# Designing a minibinder against a bacterial BLUF domain protein

The target is a bacterial BLUF domain-containing protein.

Target sequence: MGYTICYISKAKDDLTESQIEEIFNKTYTENSLKSITGILLHGMGNFFQILEGEKNHILPLYEENIKNDERHSDIFEVINKPKDTAIFANYRTHFNIIRTNEQLEDVKKYLREHEINTTTDKFQRLLNSFIL

Starting minibinder: DEEKLLEKIFEKVLKKAYDLFEVLRKDDDDDDDDDDGKKKPISDAGFSIIVNMSFNKFLKLVKNIKPDDKLVKKYLKKLYSVLKEKYKQ

All structures and binding effects described here are computed, not measured.

## 1. K57M

The binder's K57, in helix 2, lies against target M44 and I131 and hydrogen-bonds to the S129 backbone. Changing it to methionine is predicted to stabilize the complex, so K57M carries forward.

M57 gives up the hydrogen bond and contacts target M44 and L132, while binder K16 gains bonds to the target backbone at N128 and I131. An uncharged chain probably suits this greasy patch better.

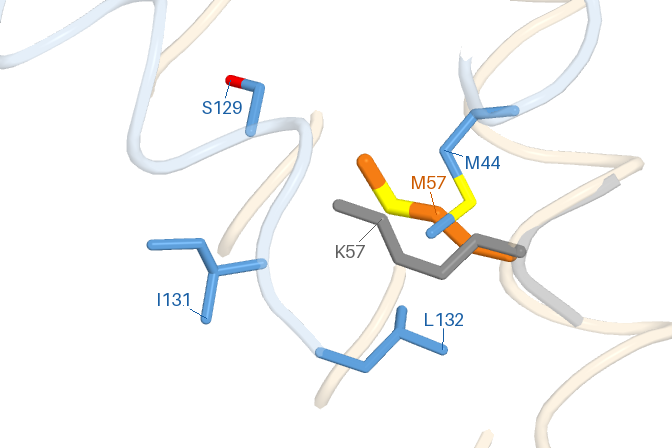
K57M beside target M44, S129, I131 and L132, with the old side chain gray, the new one orange and target residues blue. Only one of the repeated predictions is pictured each time, with dashes for its possible hydrogen bonds; some don't hold up in repeat predictions, and the text doesn't count them.

## 2. L20T/A45D

L20 in helix 1 rests on target S129, and A45 in helix 2 on target D74. The pair is predicted to be very harmful.

T20 hydrogen-bonds to S129, but D45 puts a negative charge beside D74. Repulsion is a likely culprit, though losing leucine's bulk may also matter.

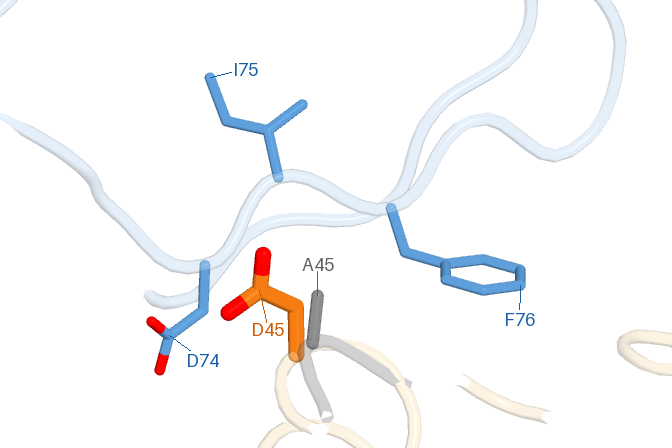
A45D with target D74, I75 and F76.

## 3. E22Q/V23A/I49Y/M53T

E22 grazes target R125, and V23 contacts R125 and L126. I49 sits on target I8, S9, K10 and N46, and M53 on M44, S129 and F130. Together, the substitutions are predicted to destabilize the complex greatly.

Q22 and A23 both touch R125, but Y49 keeps only I8, T53 makes little contact, and binder S48 loses target D74. Tyrosine may be too large for helix 2 to settle.

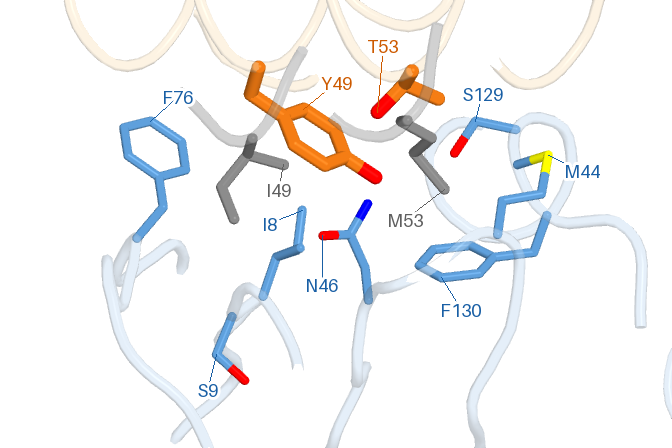
I49Y and M53T among target I8, M44, N46, S129 and F130.

## 4. K12R/A45G

K12 only brushes target L132, while A45 leans on target D74. The prediction is that this step is harmful.

R12 stays just as peripheral. G45 leaves D74, as does binder S48. Removing alanine's methyl group plausibly costs both packing and helix rigidity.

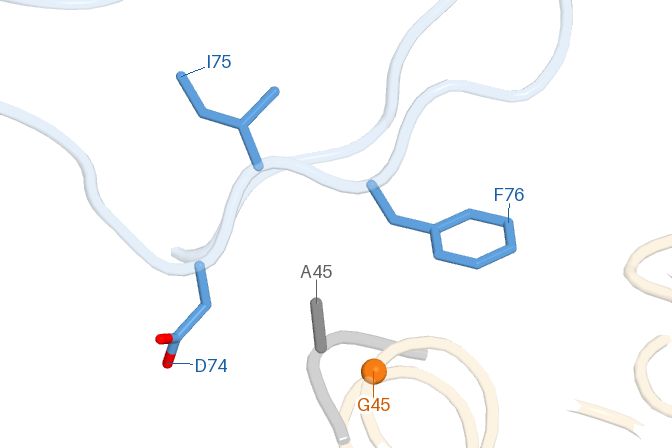
A45G near target D74, I75 and F76.

## 5. I49V/M53F

I49 covers target I8 through K10 and N46, and M53 reaches target M44, S129 and F130. Replacing both is predicted to be harmless but no real gain, and the incumbent stays.

V49 holds I8 and S9, and its backbone hydrogen-bonds to N46. F53 keeps M44 and S129 but not F130. Gains and losses may cancel.

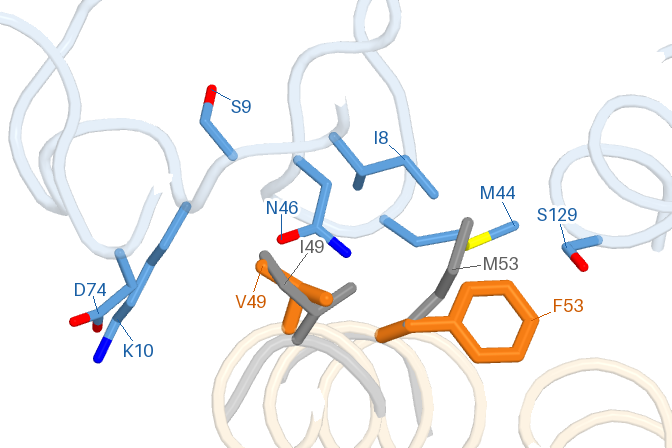
I49V and M53F with target I8, S9, M44, N46 and S129.

## 6. K12Y/K26R/D28I/K60S

K12 skims target L132. In the binder's loop, K26 sits near the like-charged target R125, and D28 grazes T118 and K122. K60 lies on target M44 and L132. This combination is predicted to be severely destabilizing.

The R26 backbone bonds to K122, and I28 contacts target I79, T119 and K122. However, Y12 and S60 have no lasting contacts, and binder M57 loses L132. Uncovering that hydrophobic patch may outweigh the loop's gains.

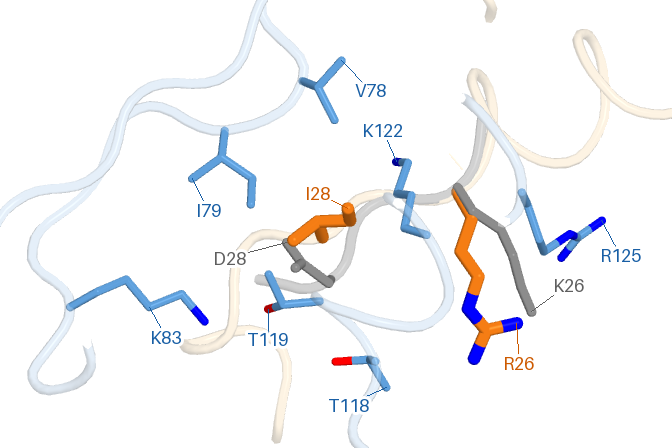
D28I and K26R near target I79, T119, K122 and R125.

## 7. D28K/G46L/N52R/M53R

D28 lightly touches target T118 and K122, and G46 target F76. N52 contacts target K10 and hydrogen-bonds to G45 and N46, while M53 meets M44, S129 and F130. The set is predicted to destabilize the complex.

K28 finds no partner, and L46 reaches F76. R52 forms a salt bridge with target D13 but approaches the positive K10, and R53 bonds to the S129 backbone but leaves F130. The added positive charge may cost more than the new bonds repay.

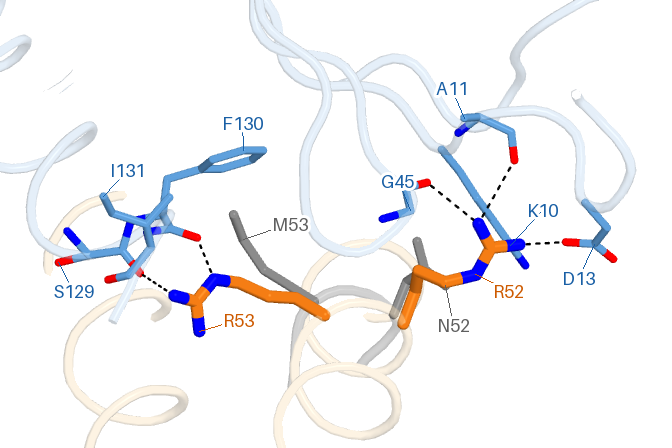
N52R and M53R with target K10, D13, G45, S129 and F130.

## 8. S43R/A45L/I49T/L61F

S43 brushes target F76, A45 touches D74, I49 sits on the target's I8 strand and N46, and L61 meets L132. The predicted effect is very harmful.

R43 makes no stable contact, L45 shifts to F76, T49 retains only I8, and F61 moves to target I131. Binder S48 again loses D74, suggesting that helix 2 sits less snugly.

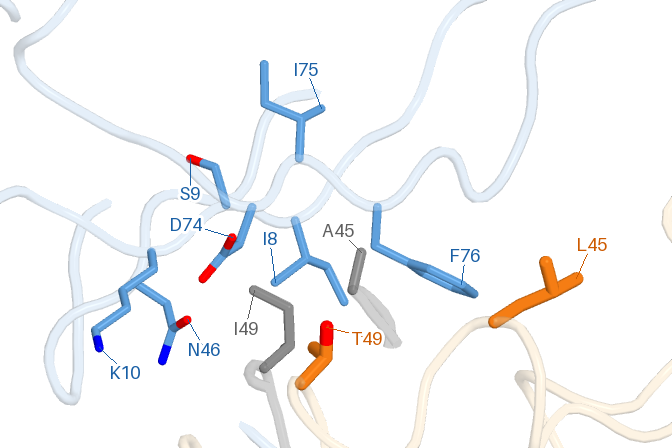
I49T and A45L beside target I8, K10, N46, D74 and F76.

## 9. I49V/S81K

I49 contacts target I8, S9, K10 and N46, whereas S81 in helix 3 has no regular partner. These substitutions are predicted to be helpful, and both join the incumbent.

V49 keeps I8 through K10 and adds a backbone hydrogen bond to N46, while K81 stays clear of the target. Valine may fit more comfortably, but it brought no net gain alongside M53F, and an indirect contribution from S81K remains possible.

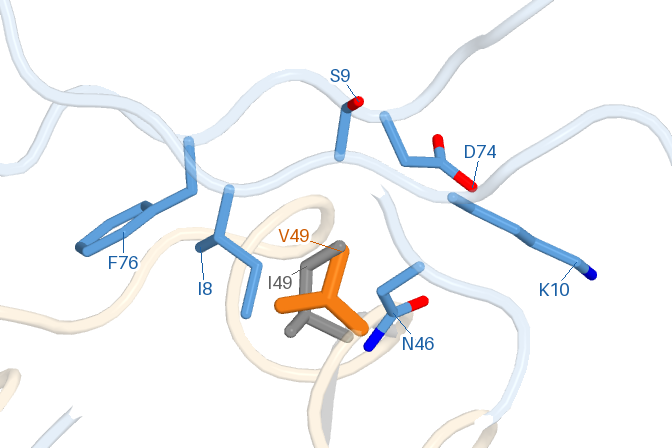
I49V with target I8, S9, K10 and N46.

## 10. S48N

S48 touches target D74 and hydrogen-bonds to it. Asparagine is predicted to be about neutral and is not kept.

N48 makes the same contacts, so either small hydrogen-bond donor seems adequate.

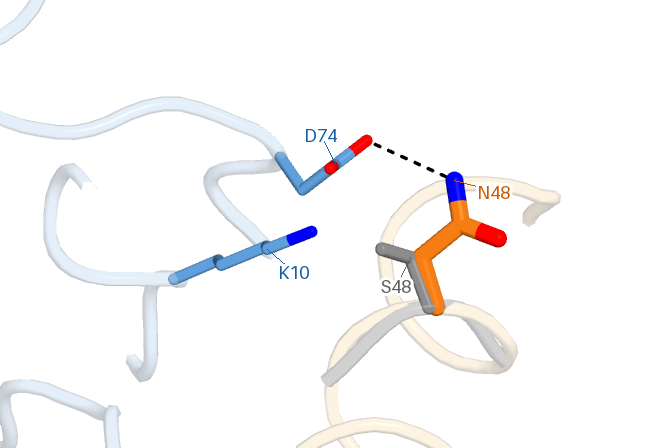
S48N near target K10 and D74.

## 11. L24M

L24, in helix 1, rests on target F76 and L126. Predicted stability hardly changes with methionine, and leucine stays.

M24 keeps F76 but loses L126. A similarly sized hydrophobic side chain apparently serves about as well.

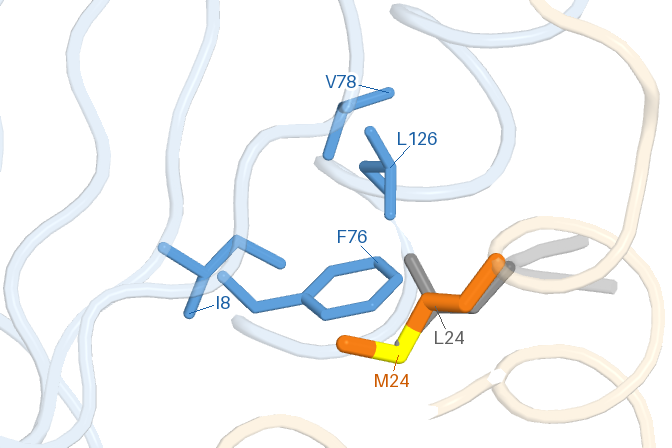
L24M among target I8, F76, V78 and L126.

## 12. L20M/V23T/K26E/M53A

L20 contacts target S129, and V23 contacts R125 and L126. K26 bonds through its backbone to target K122 but sits near the positive R125. M53 spans target M44, N46, S129 and F130. This step is predicted to stabilize the complex, and all four substitutions carry forward.

E26 turns the repulsion into a salt bridge with R125, to which T23 also hydrogen-bonds. M20 and A53 touch F130, as binder L24 and V49 now do. Shrinking position 53 may let both helices close around that ring, although no substitution can be credited alone.

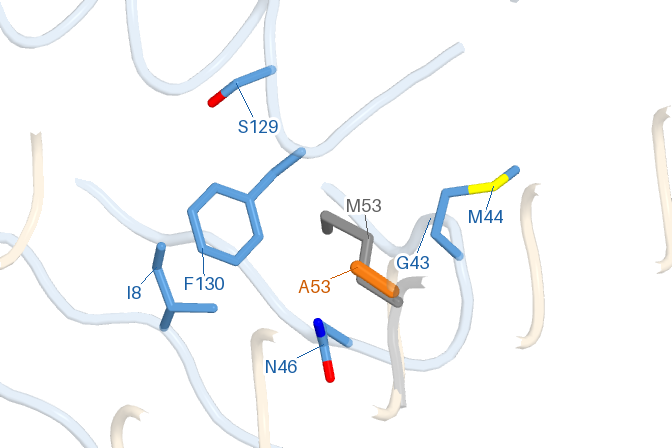
M53A with target M44, N46, S129 and F130.

## 13. D27W/A45V/V49H/N52D

D27 grazes target K122, and A45 contacts D74 and F76. V49 touches target I8, S9, N46 and F130, while N52 meets K10 and bonds to G45 and N46. The changes are predicted to destabilize the complex sharply.

W27 lies broadly against target V78, I79, K122, F123 and L126, V45 keeps alanine's partners, and D52 forms a salt bridge with K10. Yet H49 loses F130 and N46, the hydrogen bonds at position 52 vanish, and binder S48 leaves D74. New contacts seem unable to offset a disturbed helix 2.

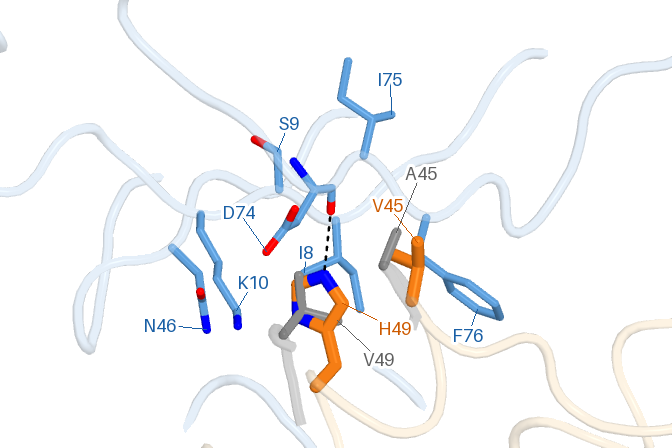
V49H and A45V beside target I8, K10, N46, D74 and F76.

## 14. D28Y/G46W/S48K/V49H

D28 now forms salt bridges with target K81 and K83. G46 skims target F76, S48 bonds to D74, and V49 nestles against I8, S9, N46 and F130. This set is predicted to be highly harmful.

No reliable binding arrangement emerges, so contacts cannot explain the result. Crowding on helix 2 and removal of the loop's salt bridges are both possibilities.

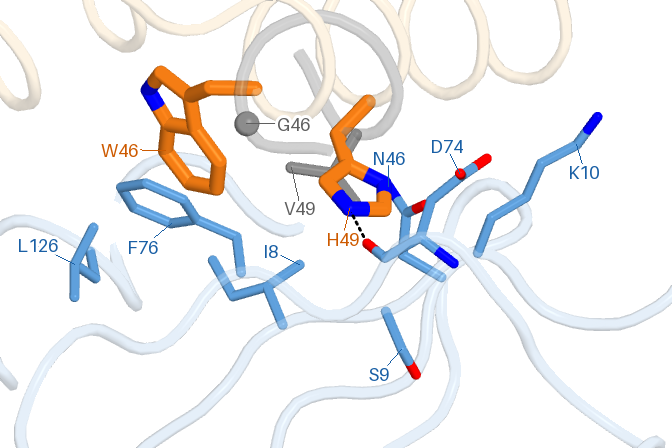
V49H and G46W with target I8, N46, D74 and F76.

## 15. L24W/G46Q

L24 lies against target F76 and F130, and G46 only just reaches F76. A large destabilization is predicted.

The binder's placement is again too uncertain to read contacts from. Both side chains grow, perhaps beyond the room available around F76.

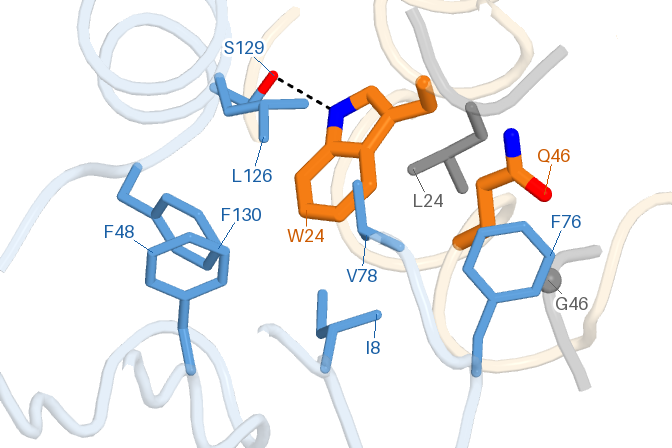
L24W and G46Q near target I8, F76, L126 and F130.

## 16. L24M/K40R

L24 contacts target F76 and F130. K40, in the loop, touches F76 and bonds to the target's E77 backbone. The pair is predicted to be harmless, with no clear benefit, so the incumbent stands.

M24 keeps both rings, and R40 adds a backbone bond to target V78, while binder A45 loses F76. These conservative swaps seem to preserve the overall fit.

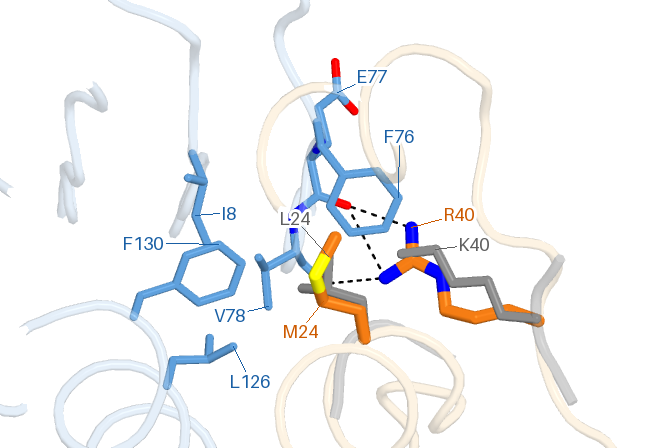
L24M and K40R with target F76, E77, V78 and F130.

## What this target wants

The best design comes from step 12 and carries L20M/V23T/K26E/I49V/M53A/K57M/S81K. It is predicted to bind far better than the start, with a confidently modelled interface.

Final sequence: DEEKLLEKIFEKVLKKAYDMFETLREDDDDDDDDDDGKKKPISDAGFSVIVNASFNMFLKLVKNIKPDDKLVKKYLKKLYKVLKEKYKQ

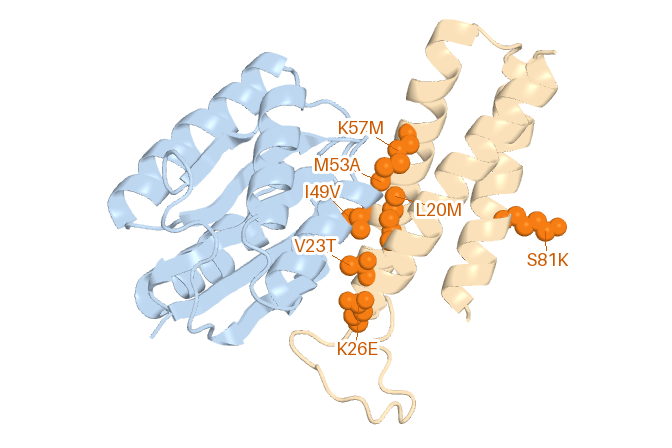
The final complex, with the target pale blue, the binder pale orange and side chains that differ from the start as orange spheres.

The predictions favor hydrophobic residues around target F130: methionine at binder position 20, leucine or methionine at 24, and compact V49 and A53 beside I50. Binder M57, K60 and L61 cover the target's M44/I131/L132 patch, where methionine at 57 is the only gain traced to a single substitution.

Around that core, they favor complementary polar groups. Binder T23 and E26 engage target R125, and D28 and D29 face target K81 and K83. Target D74 suits serine or asparagine at binder 48, while binder N52 bonds to target G45 and N46. Binder K16, K40 and N56 bond to the target backbone.

The predictions disfavor replacing binder A45, putting aromatic or polar residues at 49, enlarging G46, placing tryptophan at 24, and bringing like charges together. Those warnings come from combined substitutions, so they remain inferences, but they suggest that a close fit along helix 2 matters more than extra contacts elsewhere.